# Mutating a nanobody against a NUDIX domain-containing protein

The target was a NUDIX domain-containing protein from Planctomycetota, possibly a single domain of it.

Target sequence: MNVIQGVVVVVHREGRFLMIQRAPHILAGGAWCFVGGGIEPGETQEAAVVREFREEVGGGVRPIGKVWEYTRPDGMLILHWWLADLEDDALTLNLEEVTQCRWCTPDEIDTLTNVLESNRAFLREVGRALLAPQ

Starting nanobody: DVQLVESGGGLVQPGGSLRLSCAASGDISNIILMGWYRQAPGKQRELVATILASGRTFYADSVKGRFTISRDNAKNTVYLQMNSLRPEDTAVYYCNAYQGSRRTPGKSYWGQGTLVTVSS

Computed backbone of the complex, before any changes:
Amino acid sequence: MNVIQGVVVVVHREGRFLMIQRAPHILAGGAWCFVGGGIEPGETQEAAVVREFREEVGGGVRPIGKVWEYTRPDGMLILHWWLADLEDDALTLNLEEVTQCRWCTPDEIDTLTNVLESNRAFLREVGRALLAPQ
Amino acid sequence: DVQLVESGGGLVQPGGSLRLSCAASGDISNIILMGWYRQAPGKQRELVATILASGRTFYADSVKGRFTISRDNAKNTVYLQMNSLRPEDTAVYYCNAYQGSRRTPGKSYWGQGTLVTVSS
């Protein structure tokens, strides 16, 4: 049985997370989500975070630490969620995969009509606390 | 700025235990997470364990079930309890803290590292 492994890249700035909108022709087209994708054979989670961010939005990030893990209910997909700092904010979107990006507060994300369920779960369990004043 | 001081490293036999400590001082406001990383000779630094301000924890697969990260908020100290140690756990262990900022990217702070050697 093969369980698919992926990463999700959590970048935040000024109380907002970077969200992308998926291109309409791919799986879950039109949905809002964090940047992410599959881990390639032999690739560390950290390397996947850097690679996926560059592939989807053309920017650069520095991985900081893992903050969440999501297993899809069927057990066949595990997503490793990483906090990362934005190193290069001159983004160039890969329009075959991403139609736009937006810096959103958690409340703004809650108002979006089409957000991947794992991303809503992340905000409930971890994301709001990451942005809260300590 | 945040200062991190690790302690508790040393030489231990396979199967043994060590407890690492990381004391945080200075401007410790708004620390979102703390963690332990390690670097063995010739290898990249890798995450061992993370603890969020909420108390939520995460571990690398290689240490799950053997290592436990915990935090004493009164002492601003994070611990890594390492049980069932193996030779492959030999590394310099670094404490890390990530401090958030509302206006700019957050900032990571690192300790000097403490050496753990697991050898018969």

The site centred on the target's strand residues Ile64 to Glu69, with His12, Trp82, Leu83, Asp85 and the helical Val126 and Leu130 nearby. Numbering is sequential along each chain rather than by an antibody scheme. All structures and binding changes were computed, not measured.

## 1. I32P+Y98G

Compared with the starting design, the binder carrying I32P+Y98G showed a predicted loss of affinity. Ile32 in CDR1 had rested against target Leu130, while Tyr98 in CDR3 had contacted target Ile64 and Leu83 and hydrogen-bonded to Asp85. Glycine cannot replace that ring, though no reliable complex emerged to show the cause.

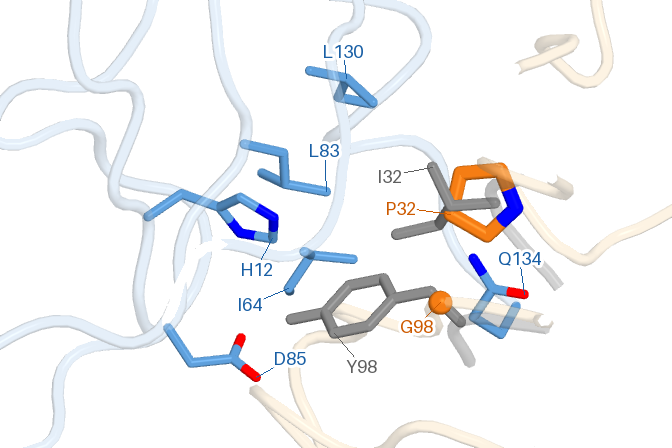
Y98G and I32P (old side chains gray, new orange) with target Ile64, Leu83, Asp85 and Leu130 (blue). The close-ups each come from a single predicted structure, whose polar contacts are dashed; only those that persist from model to model count as bonds in the text.

## 2. Y98S+G106P

Y98S+G106P was a predicted loser for binding, with no dependable placement on the target. Serine is probably too short to replace binder Tyr98, and proline may have constrained CDR3 where Gly106 had grazed target Asp85.

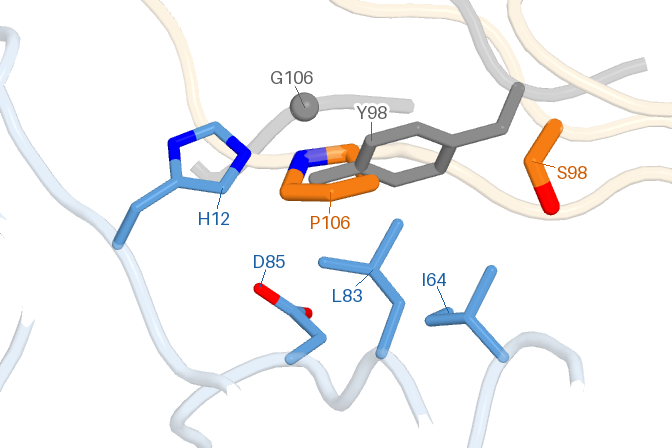
Y98S and G106P with target His12, Ile64, Leu83 and Asp85.

## 3. L33F+A53T

Modelling marked L33F+A53T as a probable impairment. Leu33 in CDR1 had lightly touched target Val67 and Leu83, and Ala53 in CDR2 had brushed target Gln134. The larger replacements may have lacked room, but their arrangement was uncertain.

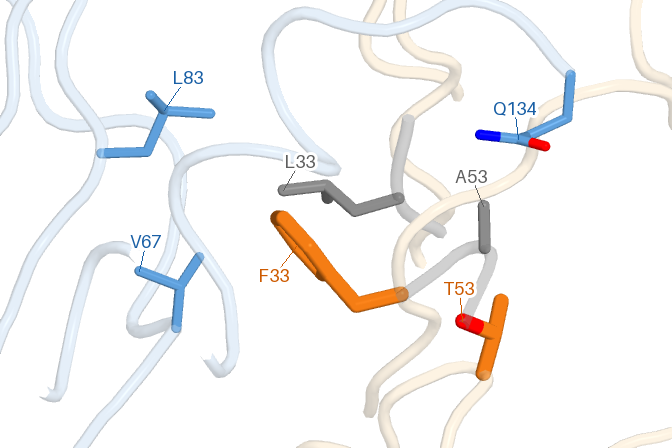
L33F and A53T with target Val67, Leu83 and Gln134.

## 4. L52R+R56I

Relative to the start, the binder carrying L52R+R56I lost predicted affinity. In CDR2, Leu52 had leaned on target Val67, and Arg56 had formed a salt bridge with target Glu125. The candidate could not be placed reliably; a charge beside nonpolar Val67 may have contributed.

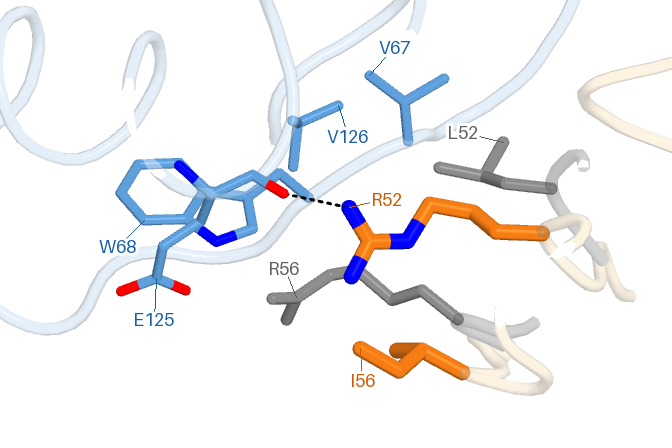
L52R and R56I with target Val67, Trp68, Glu125 and Val126.

## 5. R56Q+S108H

R56Q+S108H counted as a computed setback for binding. Glutamine removed the charge paired with target Glu125, and histidine added bulk where CDR3 Ser108 had skimmed target Arg62 and Ile64. Without a trustworthy complex, the cause remained open.

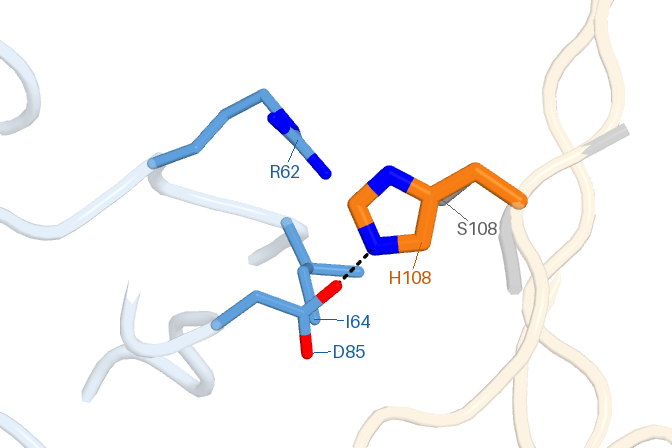
S108H with target Arg62, Ile64 and Asp85.

## 6. S54T+R103T

The prediction for S54T+R103T was a probable wash. In CDR2, Thr54 grazed target Ala129, whereas serine had lacked a steady partner. In CDR3, Thr103 touched target Glu14 as faintly as arginine had. Binder Ile32 lost its contact with target Leu130, and neither mutation was kept.

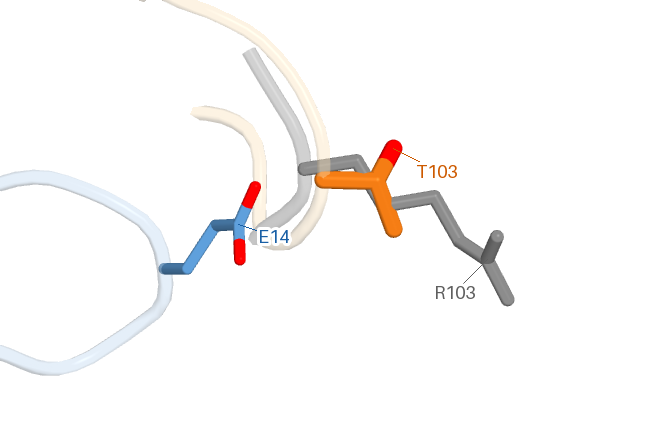
R103T with target Glu14.

## 7. L52F+F58V

Against the starting design, the binder carrying L52F+F58V showed lower predicted affinity. In CDR2, Phe58 had lain across target Lys66, Val67 and Trp68, with binder Leu52 also meeting Val67. Redistributing bulk may have spoiled this fit, although the new geometry was unresolved.

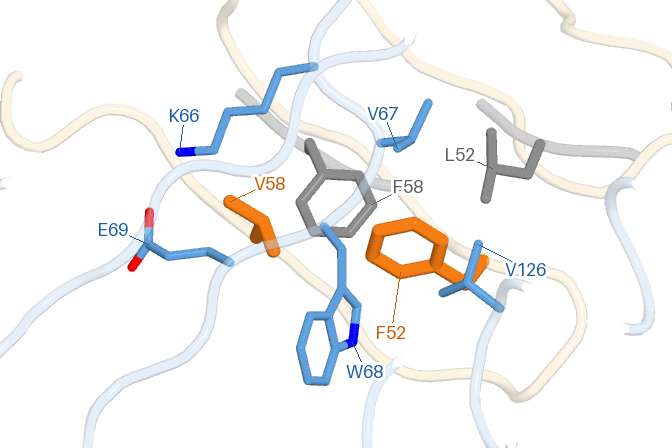
F58V and L52F with target Lys66, Val67 and Trp68.

## 8. R56F+F58R

R56F+F58R was a loser for modelled binding and gave no convincing complex. Phenylalanine could not keep the salt bridge to target Glu125. Arginine replaced a ring beside target Lys66 with a positive charge, possibly causing repulsion.

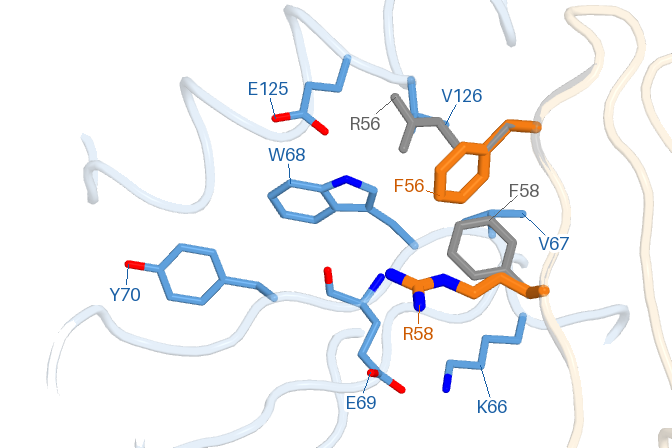
F58R and R56F laid onto the earlier design's pose, with target Lys66, Trp68 and Glu125.

## 9. F58K+R102K

F58K+R102K was computed to be a probable impairment. Lysine again put a positive charge where binder Phe58 had met target Lys66. Arg102 in CDR3 had shared a backbone-to-backbone hydrogen bond with target Glu14, which lysine could in principle retain, but the binding mode was uncertain.

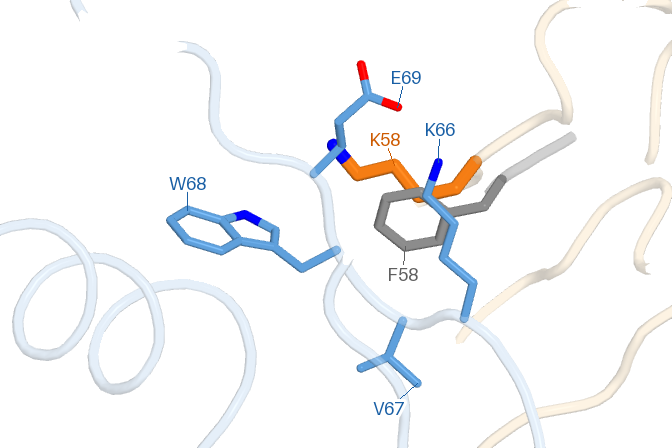
F58K with target Lys66, Val67, Trp68 and Glu69.

## 10. I31T+G106S

Compared with the start, the binder carrying I31T+G106S showed a large predicted gain in affinity. In CDR1, Thr31 gave up isoleucine's faint contact with target Gln134. In CDR3, Ser106 brushed target His12 as well as Asp85. Elsewhere, binder Asn30 lost its hydrogen bond to the Gln134 backbone, and binder Lys64 approached the like-charged target Lys66.

These contacts did not explain so large a gain, though replacing glycine may have steadied CDR3. Both mutations were carried forward.

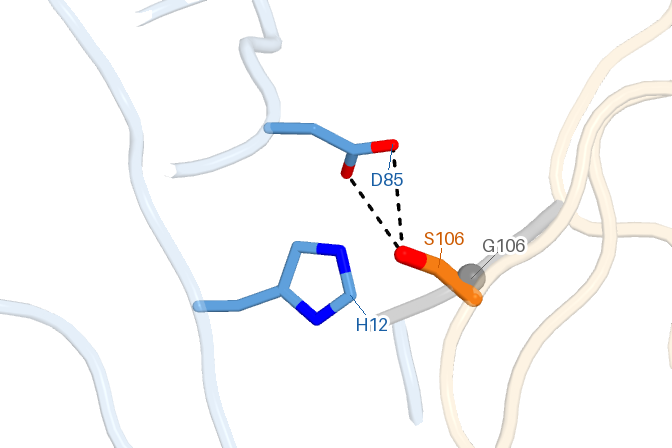
G106S with target His12 and Asp85.

## 11. I32W+Y98S

I32W+Y98S was a heavy predicted loser against the new best design. Binder Tyr98 had hydrogen-bonded to target His12 and Asp85 while covering Ile64 and Leu83, a span serine probably cannot match. Tryptophan may also have crowded target Leu130, which Ile32 had contacted. No reliable structure distinguished these possibilities.

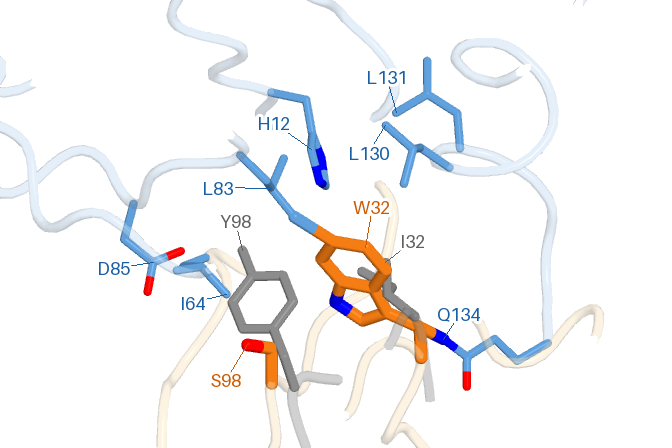
Y98S and I32W with target His12, Ile64, Leu83, Asp85 and Leu130.

## 12. F58M+Y98S

For F58M+Y98S, modelling indicated a probable severe impairment, with no settled binding mode. The binder lost one ring from target Lys66 to Trp68 and another from Ile64 and Leu83. Every candidate lacking Tyr98 had fared worse, although each carried a second mutation.

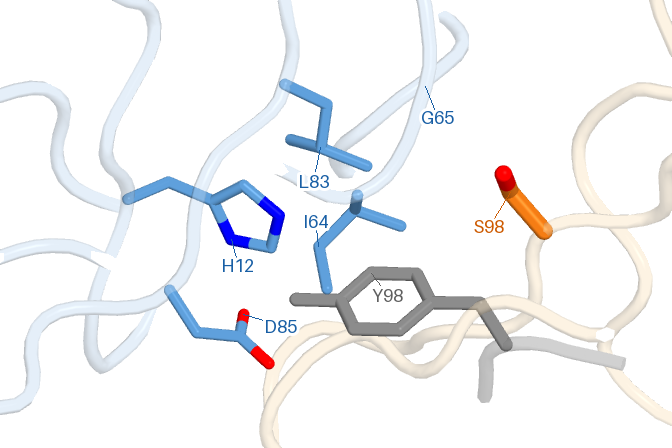
Y98S with target His12, Ile64, Leu83 and Asp85.

## 13. L52G+R56K

Relative to the best design so far, the binder carrying L52G+R56K showed a large predicted loss of affinity. Lysine preserved the charge of binder Arg56, which had engaged target Glu125 and Val126, but glycine deleted the side chain against target Val67. Lost nonpolar contact was a plausible cause, though the complex was unresolved.

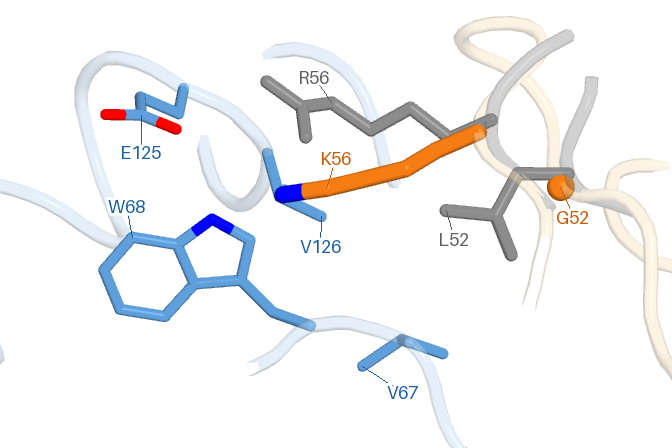
R56K and L52G laid onto the earlier design's pose, with target Val67, Glu125 and Val126.

## 14. T50S+S108I

T50S+S108I was a major setback for computed binding and could not be positioned reliably. Thr50 in CDR2 had sat against target Gly65 and hydrogen-bonded to the Lys66 backbone. Serine keeps the hydroxyl, so the missing methyl may have mattered, as may the bulk of binder Ile108 near target Arg62 and Ile64.

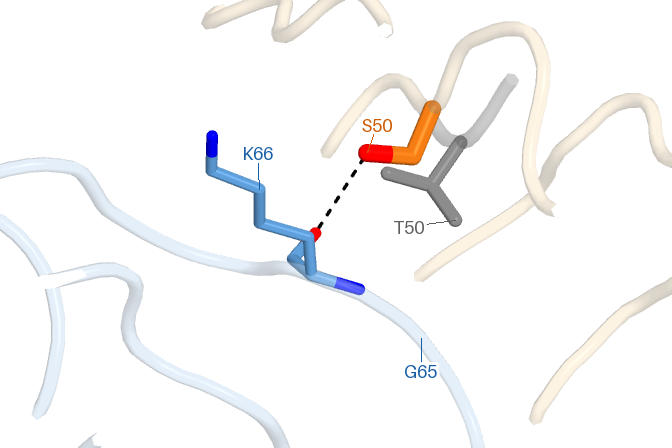
T50S with target Gly65 and Lys66.

## 15. I32L+L33I

The prediction for I32L+L33I was a probable large impairment. Binder Ile32 had contacted target Leu130, and binder Leu33 had contacted target Ile64. The swap preserved size and nonpolar character, suggesting that branching mattered in CDR1, although no dependable structure showed how.

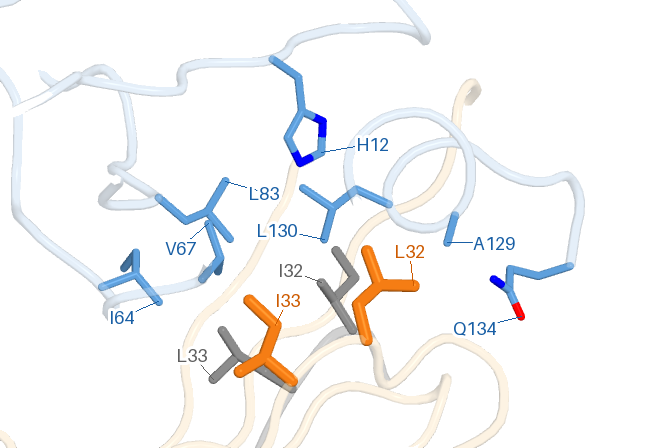
L33I and I32L with target Ile64, Val67, Leu83 and Leu130.

## 16. F58E+Y59E

Compared with the best design so far, the binder carrying F58E+Y59E gained predicted affinity. Glu58 retained phenylalanine's contacts with target Lys66, Val67 and Trp68. Its negative charge may have suited Lys66, despite lying close to target Glu69. Binder position 59 had no steady partner before or after.

Framework Leu47 gained contact at target Gly65 and Lys66, and binder Arg56 added a hydrogen bond to the target's Glu125 backbone. Both mutations were kept.

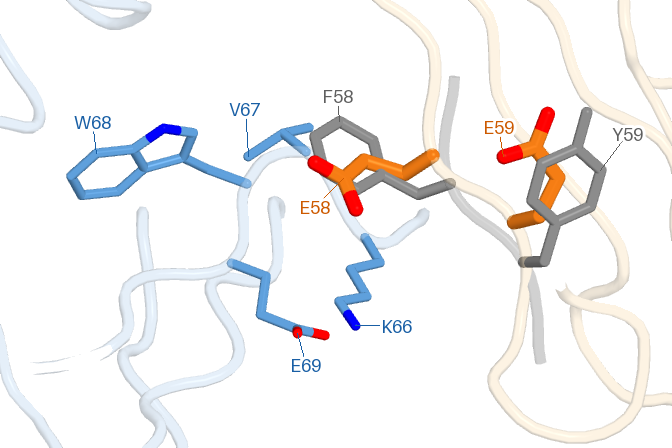
F58E and Y59E with target Lys66, Val67, Trp68 and Glu69.

## 17. R56H+R103Y

R56H+R103Y was a predicted winner for binding. Binder Arg56 had contacted target Trp68 and Val126 and held Glu125 by a salt bridge and a backbone hydrogen bond. His56 kept only the Val126 contact but hydrogen-bonded to the target's Val67 backbone, perhaps a better fit for a compact polar ring.

Neither arginine nor tyrosine at binder position 103 steadily touched the target. Both mutations were retained, with their separate effects unknown.

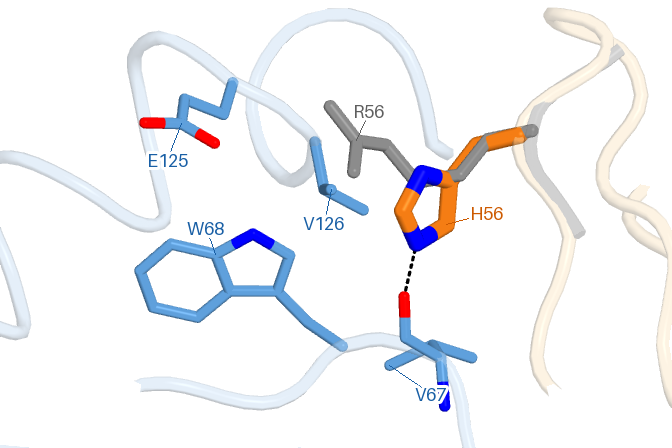
R56H with target Val67, Trp68, Glu125 and Val126.

## Final design and target preferences

The best design overall carried I31T+R56H+F58E+Y59E+R103Y+G106S. Its predicted binding was far better than the start's, with a confidently modelled interface.

Final sequence: DVQLVESGGGLVQPGGSLRLSCAASGDISNTILMGWYRQAPGKQRELVATILASGHTEEADSVKGRFTISRDNAKNTVYLQMNSLRPEDTAVYYCNAYQGSRYTPSKSYWGQGTLVTVSS

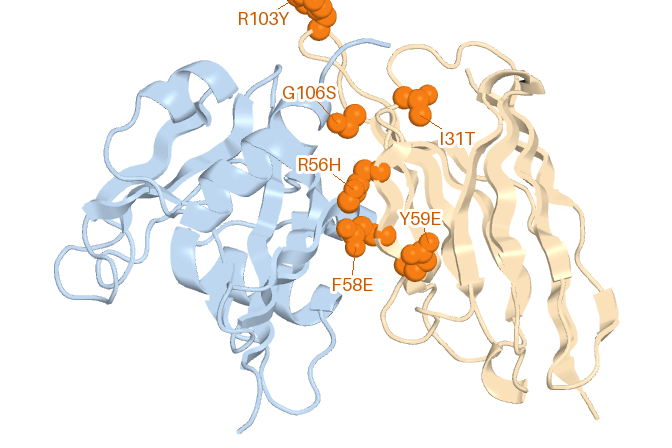
The final complex, with the target pale blue, the binder pale orange and side chains differing from the start as orange spheres.

The predictions favored a binder that follows the target's Ile64 to Glu69 strand, hydrogen-bonding to its backbone through Tyr37, Thr50, His56 and Glu58. Aliphatic binder residues supported this: Ile32 and Leu52 against target Leu130, Leu52 also against Val67, Leu33 against Ile64, and Leu47 against Trp82. In CDR3, they favored Tyr98, whose ring and hydroxyl suit the patch formed by target Ile64, Leu83, His12 and Asp85, and a small polar Ser106, which ultimately hydrogen-bonded to His12.

Binder position 56 did not require a salt bridge, nor position 58 an aromatic ring. The predictions disfavored shrinking Tyr98, placing a positive charge at 58, and reshaping Thr50, Leu52 or the Ile32–Leu33 pair. Because every candidate changed two residues, these single-position preferences remain inferences.